Researcher: The target is a gamma-butyrobetaine hydroxylase-like N-terminal domain-containing protein, with this sequence: MALSFRPKRIVASRSKGLLTIEWTDGLSCDYPISGLRAACPCAECRGGHENMGQPGLPEMLEIPIINKASTELVRLEQVGNYAIQLFWKDGHSYGIYSWQYLRELCPEIREES

The starting design is an 82-residue minibinder: QSFAARAEDMVRRAREEAEMSRAELRRMLEEQLEPAKNDSHGFVVMHLVPIPGRPGEYLALMLMFESDEDRRALERIRAEFQ

Predicted structure:
């Protein structure tokens, strides 16, 4: 399906451990920050370039990560008009999270799309 | 660049590039500060706002807070828009 909406506001809170996206269509999605690291879409995290482009699944947010530094978000940046790049304390920064991918990961959509 | 300088730059871009009114700026600054009132750890707030006259393009207005000192600096800037 073509997306007709984008994030309006993104808040990443270290104390809550959540990244929250308020979308232009009124949906609000809460992403565990450690889960976003587990769901990183980059080639390294996917095991190769051939595995990139697979859709997001909310269950990816539930994969446990042991190394705390790899799950501490230190920065995010906008990429064009279509994505954000997440920067982690361990130096990993290769994940480009498109709006479509973040929407696919959203636990609130899985419940009642 | 200091947090205060980054916050002043963000406000300038909101006024000049996104053409935000004084009331809109005050509301945005309050929304940037709201997580800091209830948060004992660092956080990031990003607003994606339309750029007038550039359909489909958005300005990212973002601040990264690492301490209470950052929050207090932004509160001082917000006071200028009261």
């Amino acid at each position: 399906m073509a997306l007709s909406f984008r994030p309006k506001r993104i808040v990443a809170s270290r104390s809550k451990g959540l990244l929250t996206i308020e979308w232009t269509d009124g949906l609000s999605c809460d992403y565990p920050i450690s889960g976003l690291r587990a769901a990183c879409p980059c080639a390294e995290c996917r095991g190769g370039h051939e595995n990139m482009g697979q859709p997001g699944l909310p269950e990816m947010l539930e994969i446990p990560i042991i190394n705390k530094a790899s799950t501490e978000l230190v920065r995010l940046e906008q990429v064009g008009n279509y994505a954000i790049q997440l920067f982690w304390k361990d130096g990993h920064s290769y994940g480009i999270y498109s709006w479509q991918y973040l929407r696919e990961l959203c636990p609130e959509i899985r419940e009642e799309s | 660049q200091s947090f205060a300088a980054r916050a002043e730059d963000m406000v300038r871009r909101a006024r000049e590039e996104a053409e935000m009114s004084r009331a809109e700026l005050r509301r945005m600054l309050e929304e940037q500060l709201e997580p800091a009132k209830n948060d004992s750890h660092g956080f990031v707030v990003m607003h994606l706002v339309p750029i007038p006259g550039r359909p489909g393009e958005y300005l990212a207005l973002m601040l990264m807070f690492e301490s209470d000192e950052d929050r207090r600096a932004l509160e001082r800037i917000r006071a200028e828009f009261q």

What does the site look like?

Modeller: Every structure and binding effect here is computed rather than measured. The binder's first strand pairs with an exposed target strand: binder Gly42, Val44, Met46 and Leu48 form backbone hydrogen bonds with target Arg14, Ala12, Ile10 and Lys8, respectively. The binder's second strand lies against target Leu76 and Gln78, and its second helix meets target Arg9 and Val11. Each variant is compared with the current lead, initially the starting design.

Researcher: What does V45P do in the first strand?

Modeller: It is predicted to diminish binding greatly. Binder Val45 rests against target Val11, whereas the proline variant has no reliable bound arrangement. Proline lacks an amide hydrogen and restricts the backbone, so it probably distorts the pairing strand.

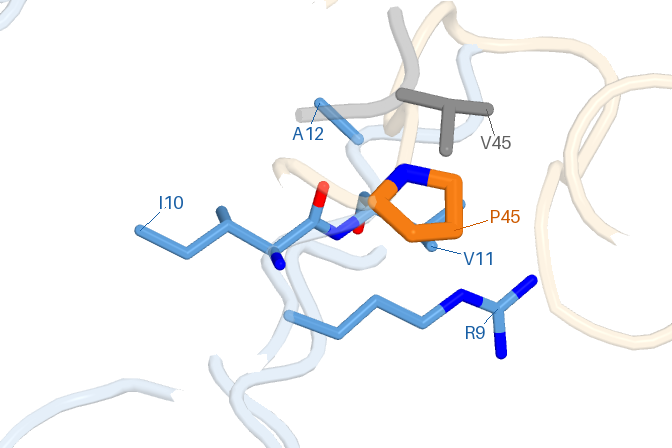
V45P laid onto the earlier design's pose, with the old side chain gray, the new one orange, and target Arg9, Ile10, Val11 and Ala12 blue. Here and below, any dashes link polar atoms that lie close in one sampled model; the text goes by what most predictions agree on, which may be fewer bonds.

Researcher: And L48E, farther along that strand?

Modeller: Predicted affinity decreases. Besides its backbone bond, binder Leu48 nestles against target Pro7, Gln78 and Trp99. With glutamate, the binder's placement becomes uncertain. Burying a charge in this largely nonpolar patch is likely to be costly.

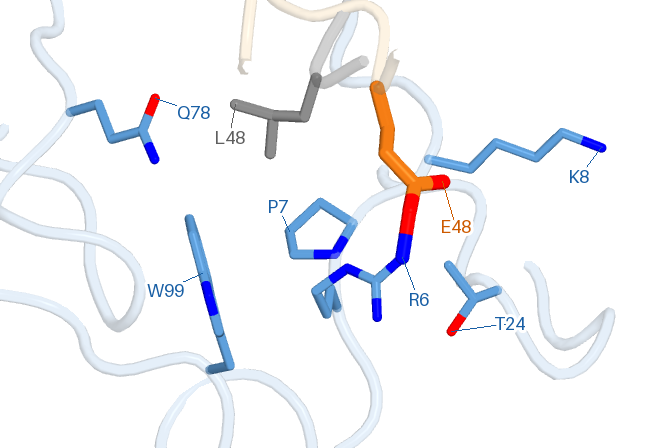
L48E with nearby target residues, including Pro7, Lys8, Gln78 and Trp99.

Researcher: How does A60L fare in the second strand?

Modeller: It ranks worse. Binder Ala60 sits against target Gln78, and the leucine variant yields no dependable model of the complex. There may be too little room for a larger side chain.

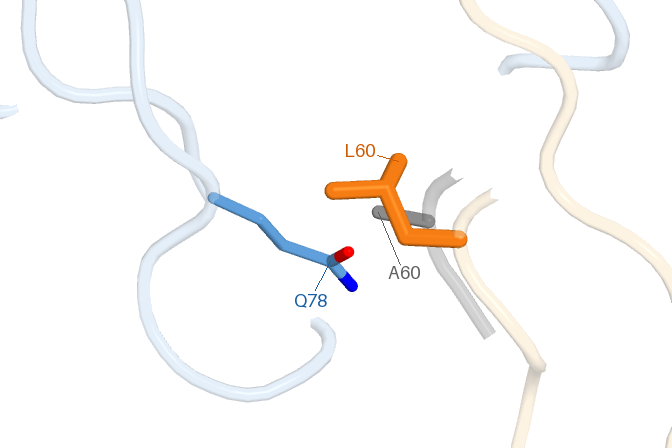
A60L beside target Gln78.

Researcher: What about M64Y, on the same strand?

Modeller: Predicted affinity is about the same. Binder Met64 only grazes target Val74 and Arg75. Tyrosine leans on Arg75 and hydrogen-bonds to the backbone of target Leu76, but binder Met62 loses its contact with Leu76. The gains and the loss may cancel.

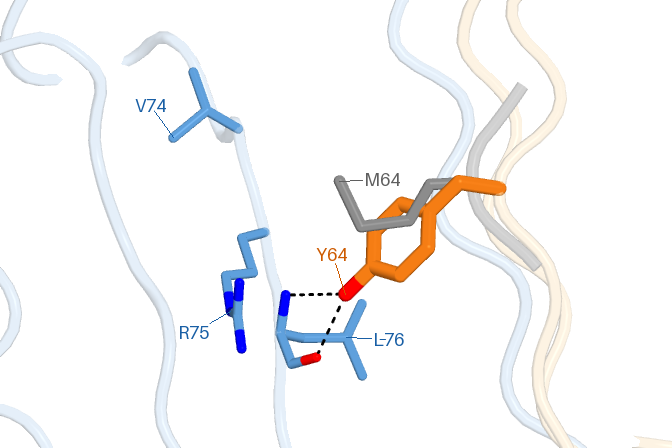
M64Y with target Val74, Arg75 and Leu76.

Researcher: What happens with M46W, in the middle of the first strand?

Modeller: The calculation strongly disfavors it. Binder Met46 fits against target Ile10 and Leu76 while bonding to the Ile10 backbone. The tryptophan variant cannot be placed with confidence. A flexible chain probably suits this space, where a broad, rigid ring could force the strands apart.

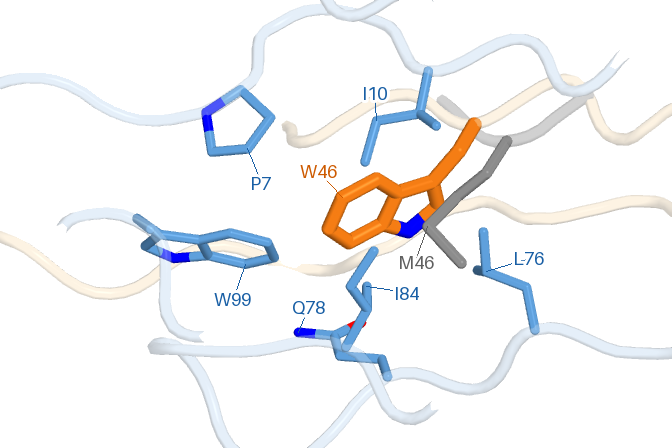
M46W among target residues including Ile10, Leu76, Ile84 and Trp99.

Researcher: And A60G, back in the second strand?

Modeller: This substitution is predicted to boost binding greatly, and the variant becomes the current lead. The packing of binder Ala60 against target Gln78 gives way to a hydrogen bond from the Gly60 backbone to that residue. Removing the methyl group plausibly allows a closer approach, which also fits the poorer result with leucine.

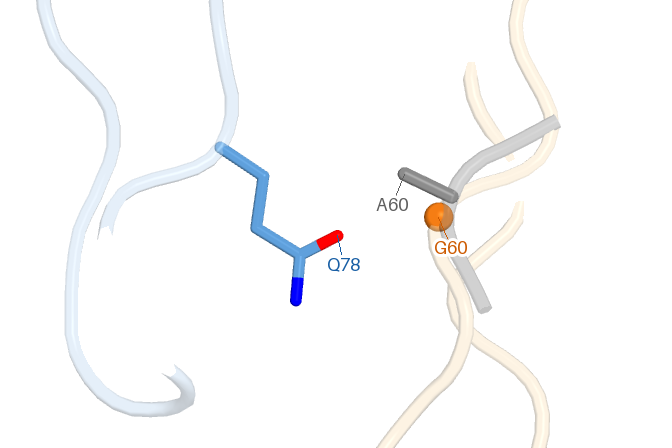
A60G beside target Gln78.

Researcher: With A60G carried forward, what does G42M do at the start of the first strand?

Modeller: It is predicted to bind far worse. Methionine keeps glycine's backbone bond to target Arg14 and adds packing against it, but a salt bridge that the current lead makes between binder Glu34 and target Arg9 disappears. That loss may contribute, and glycine may permit a backbone shape that methionine strains to adopt.

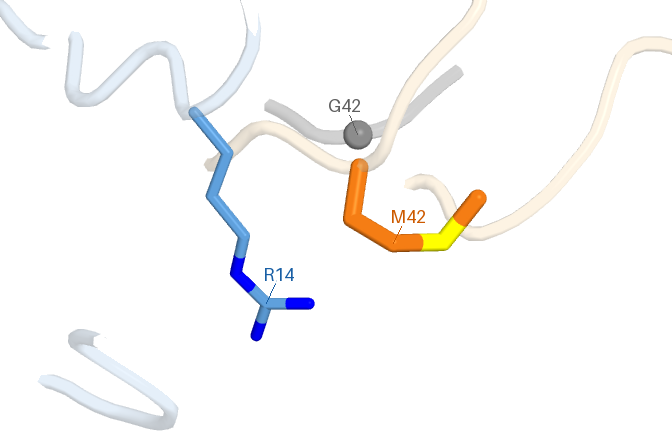
G42M next to target Arg14.

Researcher: How about V44I, two residues along?

Modeller: Predicted affinity increases, so V44I joins A60G in the current lead. Like valine, binder Ile44 bonds to the backbone of target Ala12 and touches target Leu76, but it also reaches target Arg75. The extra carbon probably fills space beside the arginine's nonpolar stem, while the side chain retains the branching that suits a strand.

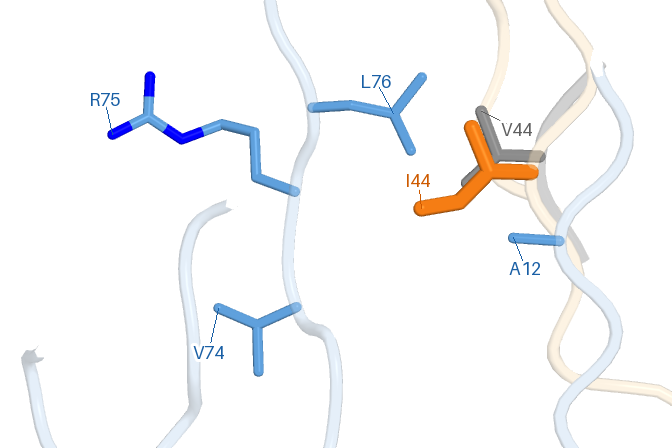
V44I with target Ala12, Val74, Arg75 and Leu76.

Researcher: What does S40A do in the loop before the first strand?

Modeller: The ranking hardly moves. Binder Ser40 only brushes target Ser15, and alanine makes no lasting contact, suggesting that the hydroxyl contributes little. The current lead keeps serine.

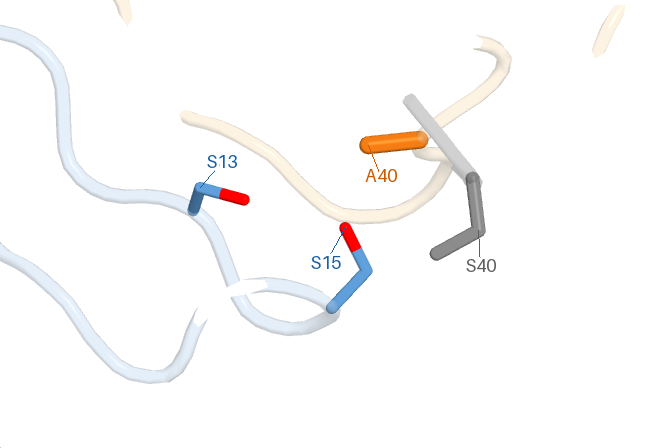
S40A near target Ser13 and Ser15.

Researcher: And S40T?

Modeller: It is predicted to bind about equally well. Threonine retains a hydroxyl and adds a methyl group, yet serine's faint touch on target Ser15 is not replaced by anything stable.

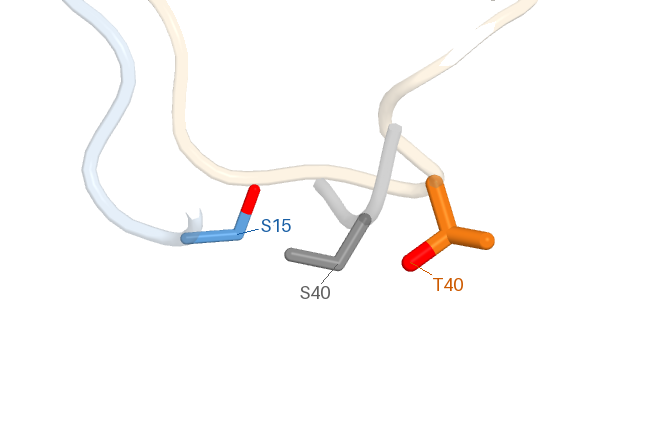
S40T near target Ser15.

Researcher: What comes of M62G in the second strand?

Modeller: Predicted binding is essentially unchanged. Binder Met62 lies against target Leu76, and glycine gives up that contact. Binder Met46 also loses its packing with target Ile10, as does binder Leu48 with target Gln78. The contacts do not explain why this costs so little. Met62 stays in the current lead.

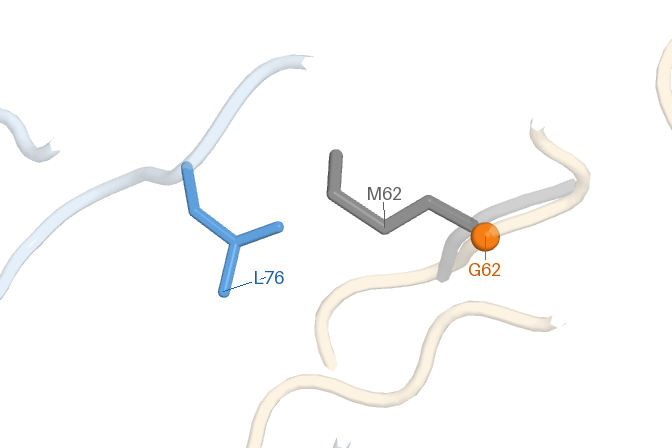
M62G beside target Leu76.

Researcher: Back in the loop, how does S40H compare?

Modeller: It ranks about level with the current lead. Where serine skims target Ser15, the larger histidine finds no consistent partner. Together with alanine and threonine, this suggests a tolerant position at the rim of the interface.

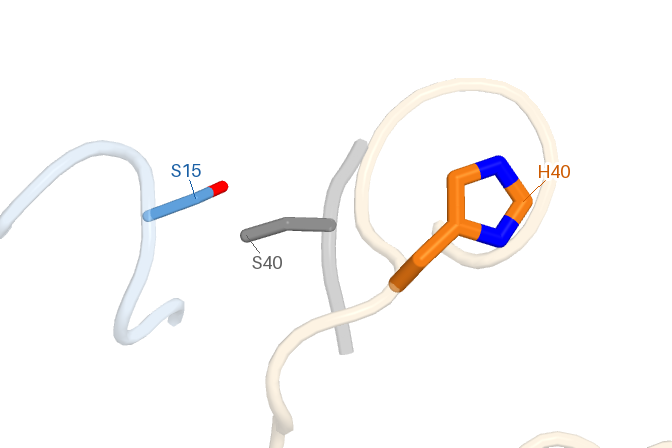
S40H near target Ser15.

Researcher: What about D39Y, next door?

Modeller: The calculation shows no real preference. Binder Asp39 hydrogen-bonds to target Ser13 and Ser15. Tyrosine instead lies against both serines and target Lys16, and hydrogen-bonds to the lysine, while binder Met64 gains packing with target Arg75. The added surface may simply offset the lost serine bonds, and the substitution is not carried forward.

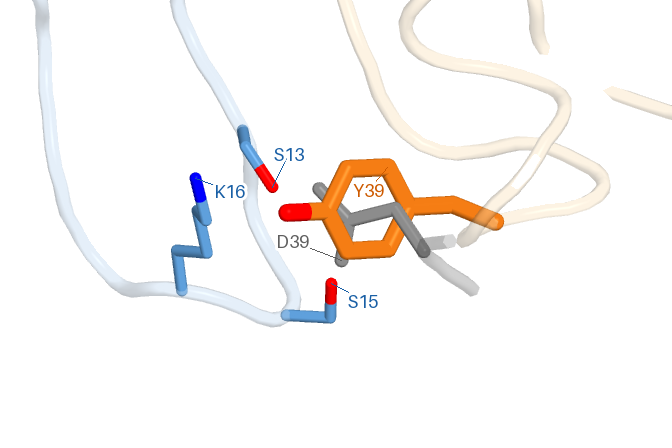
D39Y with target Ser13, Ser15 and Lys16.

Researcher: How does E57K fare in the loop between the strands?

Modeller: Predicted affinity stays about level. Binder Glu57 rests against target Asn81, which lysine scarcely reaches. Since reversing the charge matters so little, this contact probably does not depend on it.

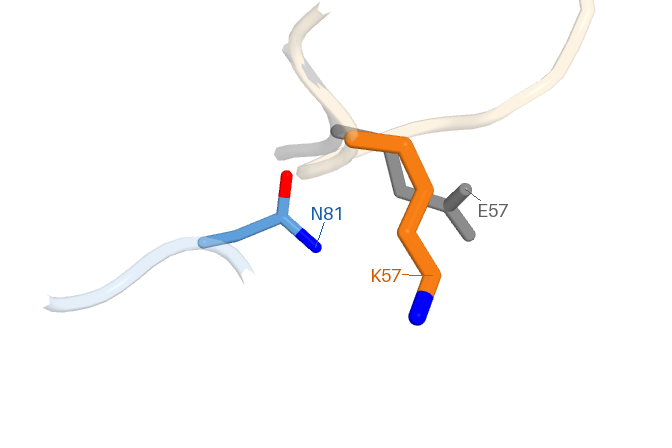
E57K beside target Asn81.

Researcher: And H47W, in the first strand?

Modeller: That variant is predicted to bind worse. Binder His47 lies along target Arg9, and tryptophan does too, so the contacts do not account for the drop. Aromatic rings often pair well with arginine, but the larger ring may fit less comfortably here.

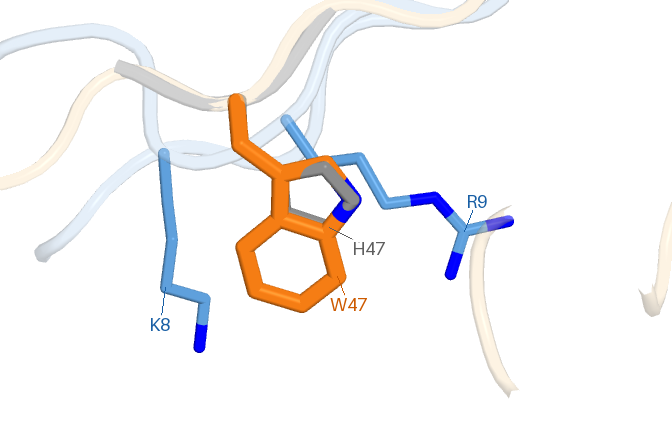
H47W with target Lys8 and Arg9.

Researcher: What does E57H do?

Modeller: It leaves predicted binding much as it is. Histidine preserves glutamate's packing against target Asn81 and adds nothing new. Acidic, basic and largely neutral side chains thus all seem acceptable, and the current lead keeps Glu57.

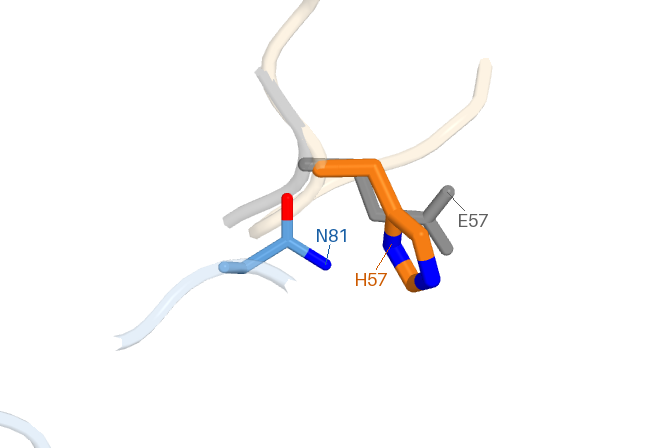
E57H beside target Asn81.

Researcher: How about F43Y in the first strand?

Modeller: It ranks about the same and is not adopted. Either ring makes only glancing contact with target Ala12 and Ser13, so the added hydroxyl appears to find no partner on the target. Elsewhere, binder His41 gains packing with target Arg14 while binder Met46 loses it with target Ile10, possibly an even trade.

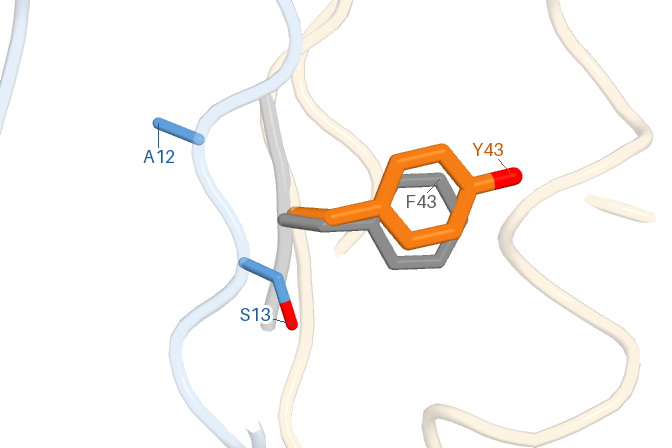
F43Y near target Ala12 and Ser13.

Researcher: Which design ranks best overall?

Modeller: A60G+V44I, which is predicted to bind far better than the starting design and has a confidently modelled interface. Its sequence is: QSFAARAEDMVRRAREEAEMSRAELRRMLEEQLEPAKNDSHGFIVMHLVPIPGRPGEYLGLMLMFESDEDRRALERIRAEFQ

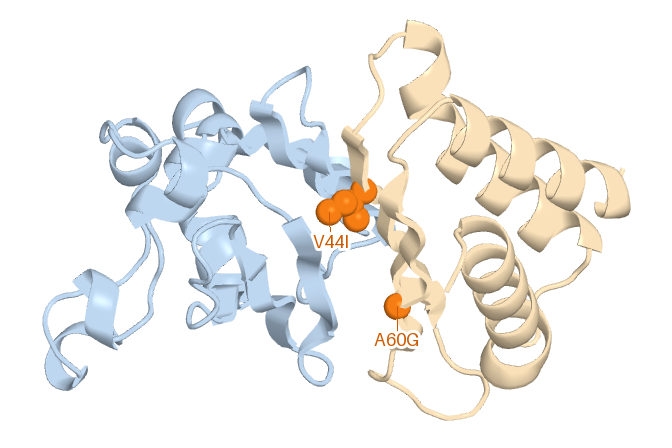
The whole final complex, with the target pale blue, the binder pale orange and the A60G+V44I substitutions as orange spheres.

Researcher: What does this target want from a binder?

Modeller: The predictions favor a regular strand that pairs with the target backbone through binder positions 42, 44, 46 and 48, with nonpolar side chains of moderate size. Binder Ile44 covers target Arg75 and Leu76, binder Val45 meets target Val11, binder Met46 fits against target Ile10 and Leu76, and binder Leu48 occupies the patch at target Pro7, Gln78 and Trp99. Glycine is favored at binder position 60, where the backbone can bond to target Gln78, and over methionine at position 42.

The calculation disfavors proline at binder position 45, a negative charge at 48, tryptophan at 46 or 47, and added bulk at 42 or 60. Binder positions 39, 40, 43, 57, 62 and 64 tolerate the substitutions tried without predicted gain, even when new contacts form. Overall, the predictions favor a close backbone fit, with side chains sized to the space available.